# Substitutions in a nanobody against an anti-sigma B factor antagonist

The surface this nanobody covers is made of exposed β-strands with a neighbouring helix and loops, where acidic side chains surround a few nonpolar ones. It belongs to an anti-sigma B factor antagonist from Gammaproteobacteria.

Target sequence: MNEINNDREVMSFEGDMTIYTAESIKQDLFSEISKKKHIDVDLSDVSEFDTAGFQALIFGKKYASDSGIELRICGASEAVSEVFQLYGMSDVLESHHES

Starting nanobody: QVQLVESGGGSVQAGGSLRLSCAASGNTDSIKAMGWFRQAPGKEREGVAALRVGVGPIYYADSVKGRFTVSLDNAKNTVYLQMNSLKPEDTALYYCAAVSGARVFVLSRPESYNYWGQGTQVTVSA

Folding the sequences together gives this model.
Amino acid sequence: MNEINNDREVMSFEGDMTIYTAESIKQDLFSEISKKKHIDVDLSDVSEFDTAGFQALIFGKKYASDSGIELRICGASEAVSEVFQLYGMSDVLESHHES
Amino acid sequence: QVQLVESGGGSVQAGGSLRLSCAASGNTDSIKAMGWFRQAPGKEREGVAALRVGVGPIYYADSVKGRFTVSLDNAKNTVYLQMNSLKPEDTALYYCAAVSGARVFVLSRPESYNYWGQGTQVTVSA
């Protein structure tokens, strides 16, 4: 069994999560996942969000899961919510602040 | 620049309560998050409770969940820590801290915080 801490970290992103920042976002997520703590990602202050931002988050969730780390999205701006709705994944954003 | 001033520390018996305050001044519009950290003698500084300015999740260390409540009064730029059911292991120097200007930050991590108060002592006797 991997050494997984029950503590959860809250990681906040602000500004743009788009094609221009997607690689940086992935690197930030990989770095945080490597610390072996579960992560709540807060996107409440993300002003621009596109398909590349969405893909970076989905890739991050998959990578976390493969590492035994739960990555939850615990807050979302309207820009983020609209894209998740477009992909039919709005339930990823709902009712999971309680664990 | 942001200045942080803590108050409200003191001595209390186990089971008691204290309320810490931290007033922010200066360029407070740039503050993205505020929180409380503590350092007991011989230990590393650890996150206690923190929140974003505005709507967002609140961080609590597992050791304080259900006993401590962090809150923010935006009108006064003041963050509070209500500490109930205090235990001797809560004895520490408590620091207020703020995040300003960061695009990415982790609420529990001291490294995310670029402004710090001088600290206020909390002592809990058995």
């Amino acid at each position: 069994m991997n050494e997984i801490n029950n503590d959860r970290e809250v990681m906040s992103f602000e500004g743009d999560m788009t094609i221009y920042t997607a690689e940086s976002i992935k690197q930030d997520l990989f770095s945080e996942i490597s610390k072996k703590k579960h992560i709540d990602v807060d996107l409440s202050d993300v002003s621009e969000f596109d398909t590349a931002g969405f893909q970076a988050l989905i890739f991050g969730k998959k990578y976390a899961s493969d590492s035994g780390i739960e990555l939850r999205i615990c807050g979302a701006s309207e820009a983020v919510s609209e894209v998740f709705q477009l992909y039919g994944m709005s339930d990823v954003l709902e009712s999971h602040h309680e664990s | 620049q942001v200045q942080l001033v803590e108050s409200g520390g003191g001595s209390v018996q186990a089971g008691g309560s204290l309320r810490l305050s931290c007033a922010a001044s200066g360029n407070t519009d740039s503050i993205k998050a505020m929180g409380w950290f503590r350092q007991a003698p011989g230990k590393e500084r650890e996150g206690v409770a923190a929140l974003r300015v505005g709507v967002g999740p609140i961080y609590y260390a597992d050791s304080v969940k259900g006993r401590f409540t962090v809150s923010l009064d935006n009108a006064k730029n003041t963050v509070y820590l209500q500490m109930n059911s205090l235990k001797p292991e809560d004895t520490a120097l408590y620091y207020c801290a703020a995040v300003s200007g960061a695009r990415v930050f982790v609420l529990s991590r001291p490294e995310s915080y670029n402004y710090w108060g001088q600290g206020t002592q909390v002592t809990v006797s058995a």

All structures and binding effects here are inferred by computation rather than measured. Residues are numbered sequentially along each chain, not by an antibody scheme, and belong to the nanobody unless identified as the target's. CDR1, CDR2 and CDR3 are the nanobody's binding loops. Each variant is built from and compared with the current lead, initially the starting nanobody.

## R109E

R109 in CDR3 forms salt bridges with target E9 and E32 but rests against the positive target K35. Should R109E go into affinity maturation?

It is optional; predicted binding is about the same, and the current lead stays. Glutamate pairs with target K35 but sits near the negative target E32, so attraction and repulsion probably offset each other with either charge.

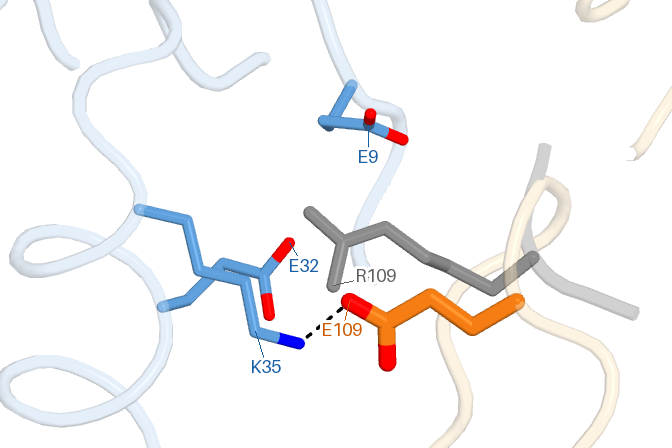
R109E near target E9, E32 and K35, with the old side chain gray, the new one orange and target residues blue. In every panel, a dashed line is a polar contact in that particular model; the description keeps to bonds found in a majority of the models.

## K32A/P57E/R103E/R109F

K32 in CDR1 pairs with target E14, and P57 in CDR2 lies against target V10. In CDR3, R103 shares a backbone hydrogen bond with target E14, while R109 pairs with target E9 and E32. Would these four substitutions make binding worse or better?

Worse, by prediction, so they are dropped. The variant cannot be placed reliably on the target. Removing three positive charges and adding two negative ones plausibly suits an acidic surface poorly, though no single substitution can be blamed.

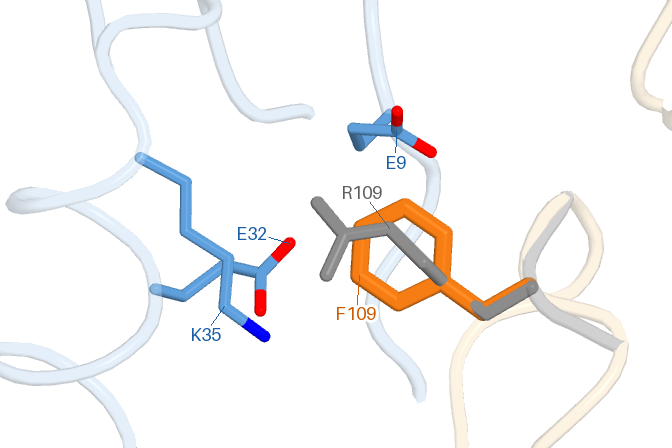
R109F beside target E9, E32 and K35, with the variant laid onto the earlier design's pose.

## R103P

R103 holds target E14 backbone to backbone. Does R103P tend to improve or spoil binding?

It is predicted to do neither and is not kept. The hydrogen bond survives. Because proline has no backbone NH, this suggests that the position contributes its carbonyl oxygen, which any residue can supply.

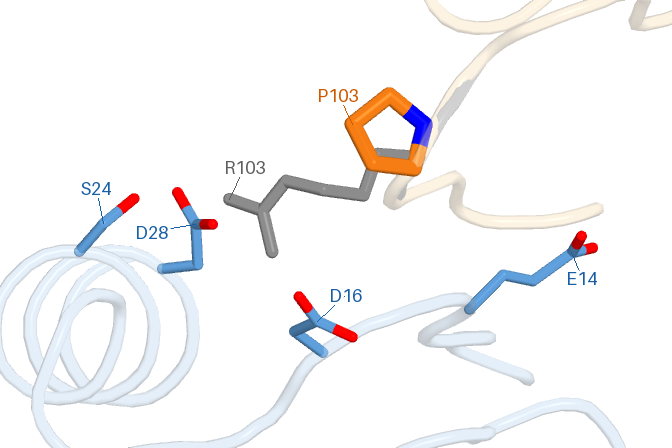
R103P with target E14, D16, S24 and D28.

## Y59I

Y59 in CDR2 only grazes target R8. Should Y59I be carried forward?

There is no need; modelled binding seems unaffected. The nanobody adopts a different pose, in which isoleucine brushes target D7. Neither side chain appears to contribute much in this setting.

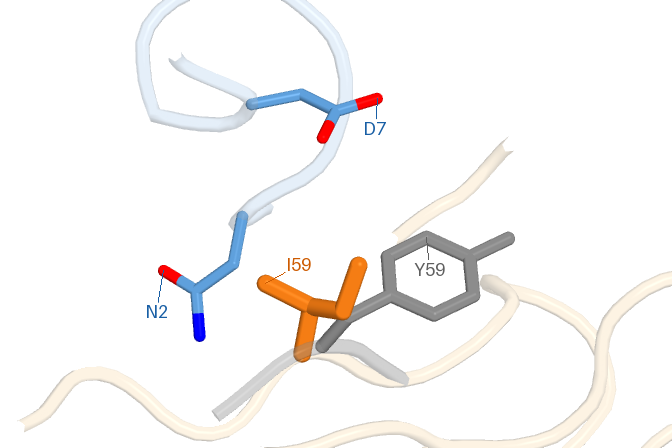
Y59I near target N2 and D7, with the old binder laid onto the new pose.

## V106R

V106 in CDR3 nestles against target E9 and M11. Hypothetically, would V106R make this a worse binder or a better one?

Neither, as computed, so valine stays. In a changed pose, arginine forms salt bridges with target D7 and E9 and a hydrogen bond to the target D7 backbone. Losing contact with target M11 and approaching the positive target K37 may cancel these gains.

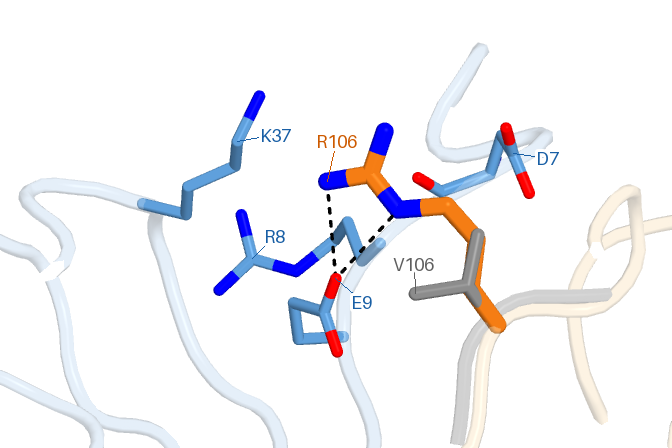
V106R with target D7, R8, E9 and K37, the old binder overlaid on the new pose.

## P57L

P57 makes a nonpolar contact with target V10. Is P57L likely to improve binding or spoil it?

It improves predicted binding greatly, and this variant becomes the current lead. Leucine still touches target V10 and also reaches target D42 and C74. Nearby, the nanobody's R52 gains a hydrogen bond to target S12 and stops pressing against target D42, though their salt bridge remains. The longer hydrophobic side chain probably covers this patch more fully, and release from proline's backbone constraint may also help.

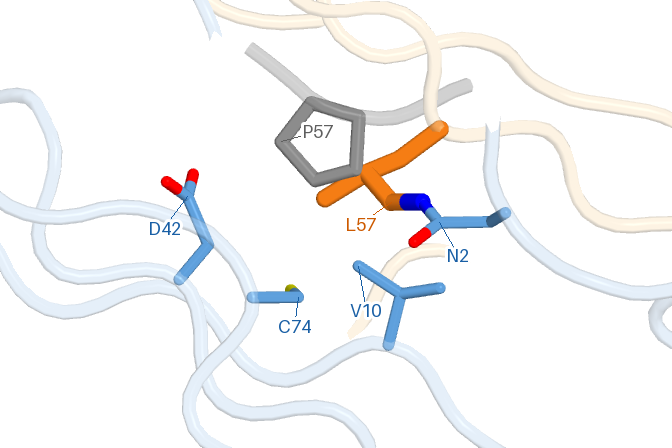
P57L among target N2, V10, D42 and C74.

## R52N/A102P/V104I/V106S

R52 in CDR2 bonds to target S12, D42 and D45. In CDR3, A102 skims target E14, V104 lies on target M11 and F13, and V106 meets target E9 and M11. Should this combination go into affinity maturation?

No; it is expected to undermine binding severely. N52 offers a hydrogen bond to target D42 in place of the salt bridges. The pose shifts, bringing P102 against target E14 and I104 against target E9, M11 and E32, while S106 hydrogen-bonds to target E9. R103 loses its backbone bond to target E14. The lost charge pairing and backbone bond may outweigh the new contacts, but the four effects cannot be separated here.

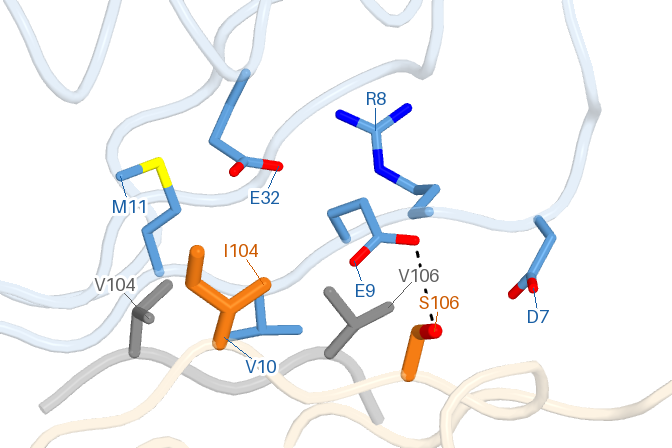
V104I and V106S with target D7 through M11 and E32, the old binder laid onto the new pose.

## R52H

R52 forms salt bridges with target D42 and D45 and a hydrogen bond with target S12. Would R52H alone make binding worse or better?

Far worse in the model, so arginine stays. Histidine manages only a hydrogen bond to target D42, although V106 gains contact with target E32. Like asparagine, histidine is shorter than arginine and usually uncharged, so this acidic cluster probably calls for both reach and positive charge.

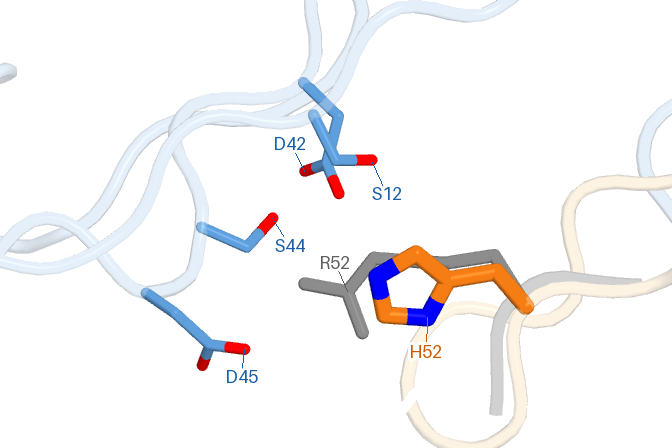
R52H facing target S12, D42, S44 and D45.

## Y59Q/V104T/L107F/S108N

Y59 lightly touches target R8, and V104 covers target M11 and F13. Further along CDR3, L107 meets target V10 through both backbone and side chain, and S108 hydrogen-bonds to target E9. Do these substitutions tend to improve or spoil binding?

They are predicted to spoil it badly and are discarded. No dependable binding arrangement emerges. Threonine brings a hydroxyl to a nonpolar patch and phenylalanine may be too bulky, but neither explanation is tested on its own.

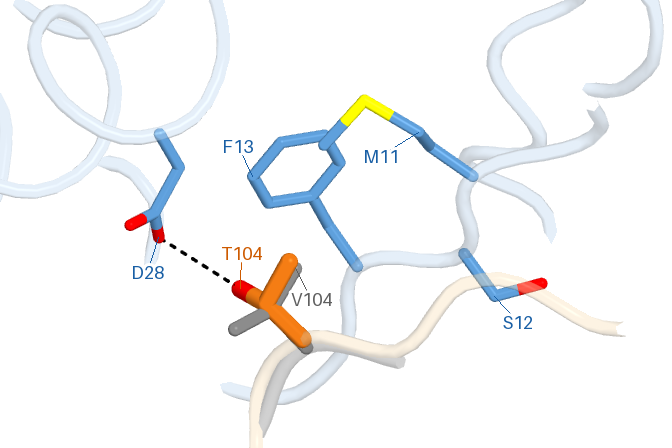
V104T beside target M11, S12, F13 and D28.

## V106T

V106 sits against target E9 and M11. Does V106T belong in the next round?

It is optional; computed binding hardly moves, and the current lead stands. Threonine, similar in shape but more polar, keeps contact with target E9 and loses target M11. Together with V106R, this suggests that the methionine contact is dispensable at this position.

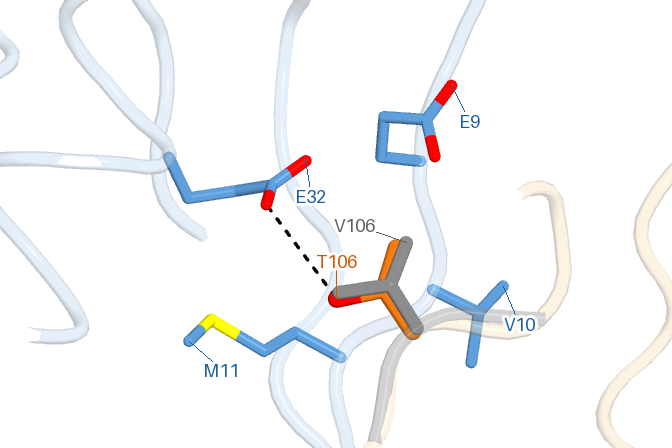
V106T with target E9, V10, M11 and E32.

## L107N

L107 leans on target V10, and their backbones share a hydrogen bond. Hypothetically, would L107N weaken binding or strengthen it?

It would weaken binding greatly, according to the prediction, so leucine is retained. The model no longer settles on a trustworthy pose. Asparagine could make the same backbone bond, so the likely loss is hydrophobic packing, which may also shield that bond from water.

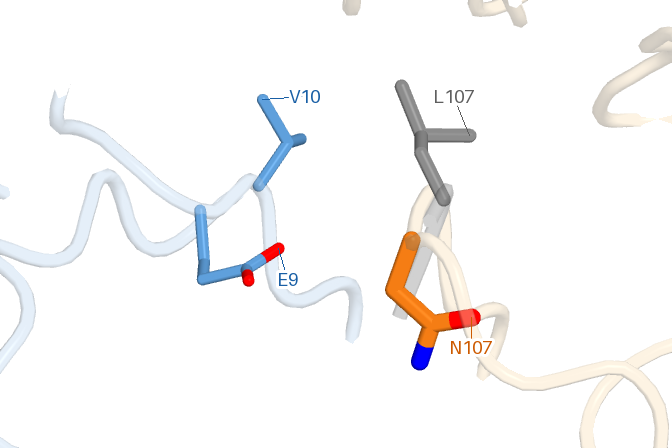
L107N near target E9 and V10, with the variant laid onto the earlier design's pose.

## I58L

I58 in CDR2 has no consistent contact with the target. Does I58L help or harm binding?

It seems to do neither in the model and is left out. Leucine just brushes target V10. A swap between similar side chains at the rim of an interface probably changes little.

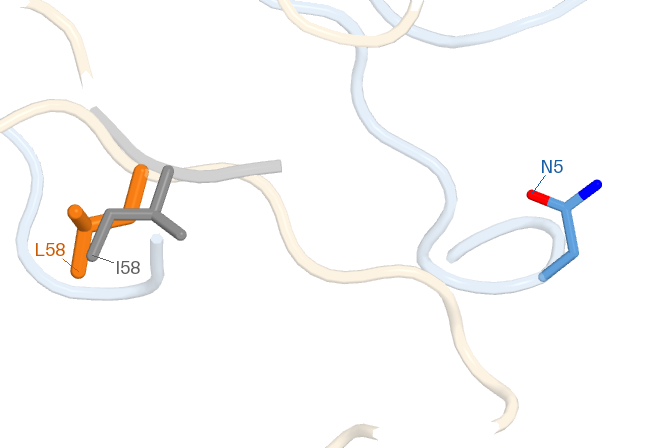
I58L with target N5.

## R103K

In the current lead, R103 supplements its backbone bond to target E14 by touching target T21 and hydrogen-bonding to the target D16 backbone. Should R103K be taken forward?

It need not be; predicted binding stays about level. Lysine keeps only the backbone bond to target E14, which implies that arginine's extra contacts add little.

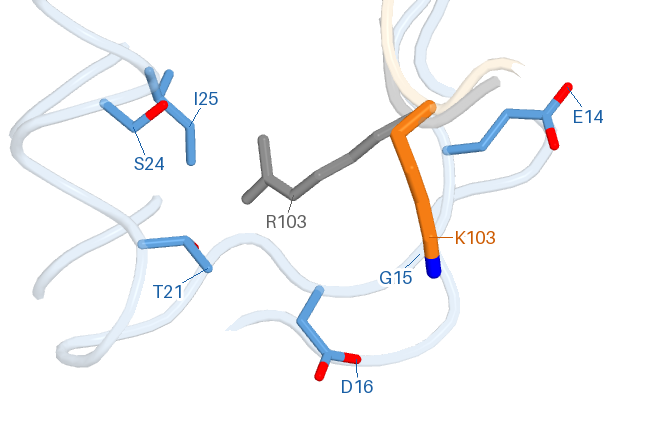
R103K near target E14, D16, T21 and their neighbours.

## V55K/G56E/A102G/R103P

In CDR2, V55 rests on target S44 and G56 grazes target E98. A102 skims target E14, while R103 contacts target E14, D16 and T21. Would this set make the nanobody worse at binding or better?

Better, as modelled, and all four substitutions enter the current lead. K55 hydrogen-bonds to target S44 and forms a salt bridge with target D45, while K32 loses its own bridge to that residue. E56 makes no lasting contact, G102 still skims target E14, and P103 preserves the backbone bond. Y59 gains contacts with target E9 and K37, and V106 with target E32.

Lysine is a plausible match for the acidic patch, and glycine followed by proline may reshape CDR3. The credit belongs to the set, however, since only R103P has been tried alone, with little effect on the starting nanobody.

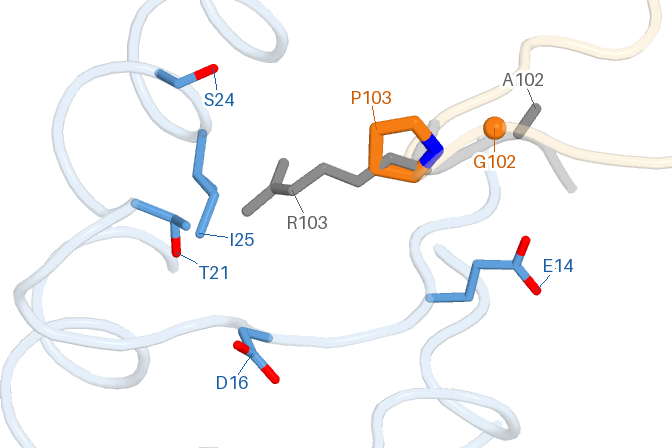
R103P and A102G with target E14, D16, T21, S24 and I25.

## R109E in the current lead

R109 still pairs with target E9 and E32 while lying against target K35. Does R109E tend to improve or spoil binding in this background?

It is predicted to improve it and joins the current lead. E109 forms a salt bridge with target K35 but lies near the like charges of target E9 and E32, and L57 loses contact with target C74. These contacts do not explain the gain. The same substitution is neutral in the starting nanobody, so its value appears to depend on the rest of the sequence.

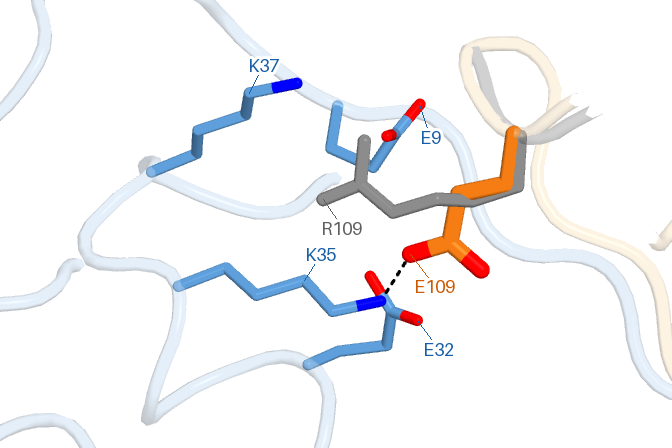
R109E among target E9, E32, K35 and K37.

## L107N in the current lead

L107 retains its backbone bond and side-chain contact with target V10. Should L107N go into affinity maturation in this background?

No; it sharply undermines predicted binding, and again no reliable pose is found. The same result in two backgrounds supports the inference that this position needs a hydrophobic side chain.

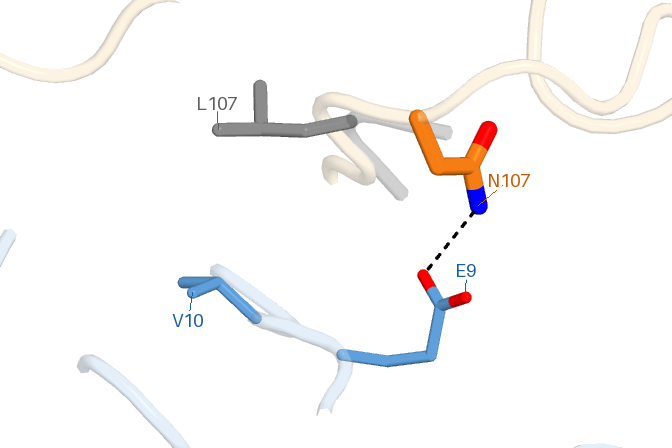
L107N beside target E9 and V10.

## What this target wants from a binder

The best design carries V55K/G56E/P57L/A102G/R103P/R109E. It is predicted to bind far better than the starting nanobody, with a confidently modelled interface.

Final sequence: QVQLVESGGGSVQAGGSLRLSCAASGNTDSIKAMGWFRQAPGKEREGVAALRVGKELIYYADSVKGRFTVSLDNAKNTVYLQMNSLKPEDTALYYCAAVSGGPVFVLSEPESYNYWGQGTQVTVSA

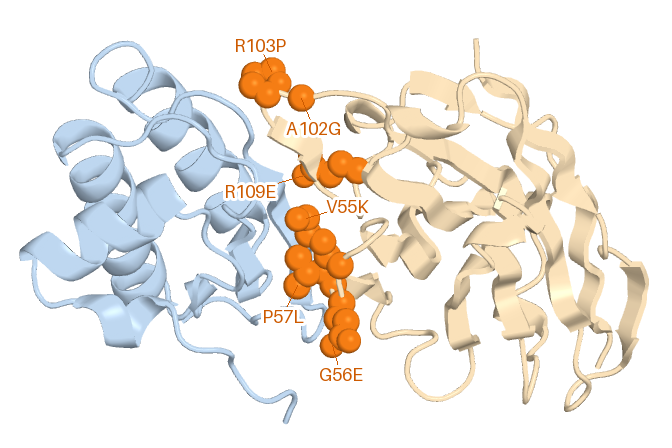
The whole final complex, with the target pale blue, the nanobody pale orange and side chains that differ from the start as orange spheres.

The predictions favor a CDR3 that runs along the target's exposed strand, with positions 103, 105 and 107 bonding backbone to backbone with target E14, S12 and V10. Nonpolar side chains accompany this pairing: V104 covers target M11 and F13, F105 lies over target S12 and E14, and L107 meets target V10. Of these three, only L107 is tested alone.

In CDR2, they favor a long, positive arginine at 52 facing target D42 and D45, and a hydrophobic leucine at 57 against target V10 and D42. Lysine at 55 fits as part of a combination, and glutamate at 109 helps only in the later background. Positions 58, 59, 103 and 106 tolerate the single substitutions tried.

The predictions argue against a short, neutral residue at 52, a polar one at 107 and, less certainly, removing several positive charges at once from a binder facing this acidic surface.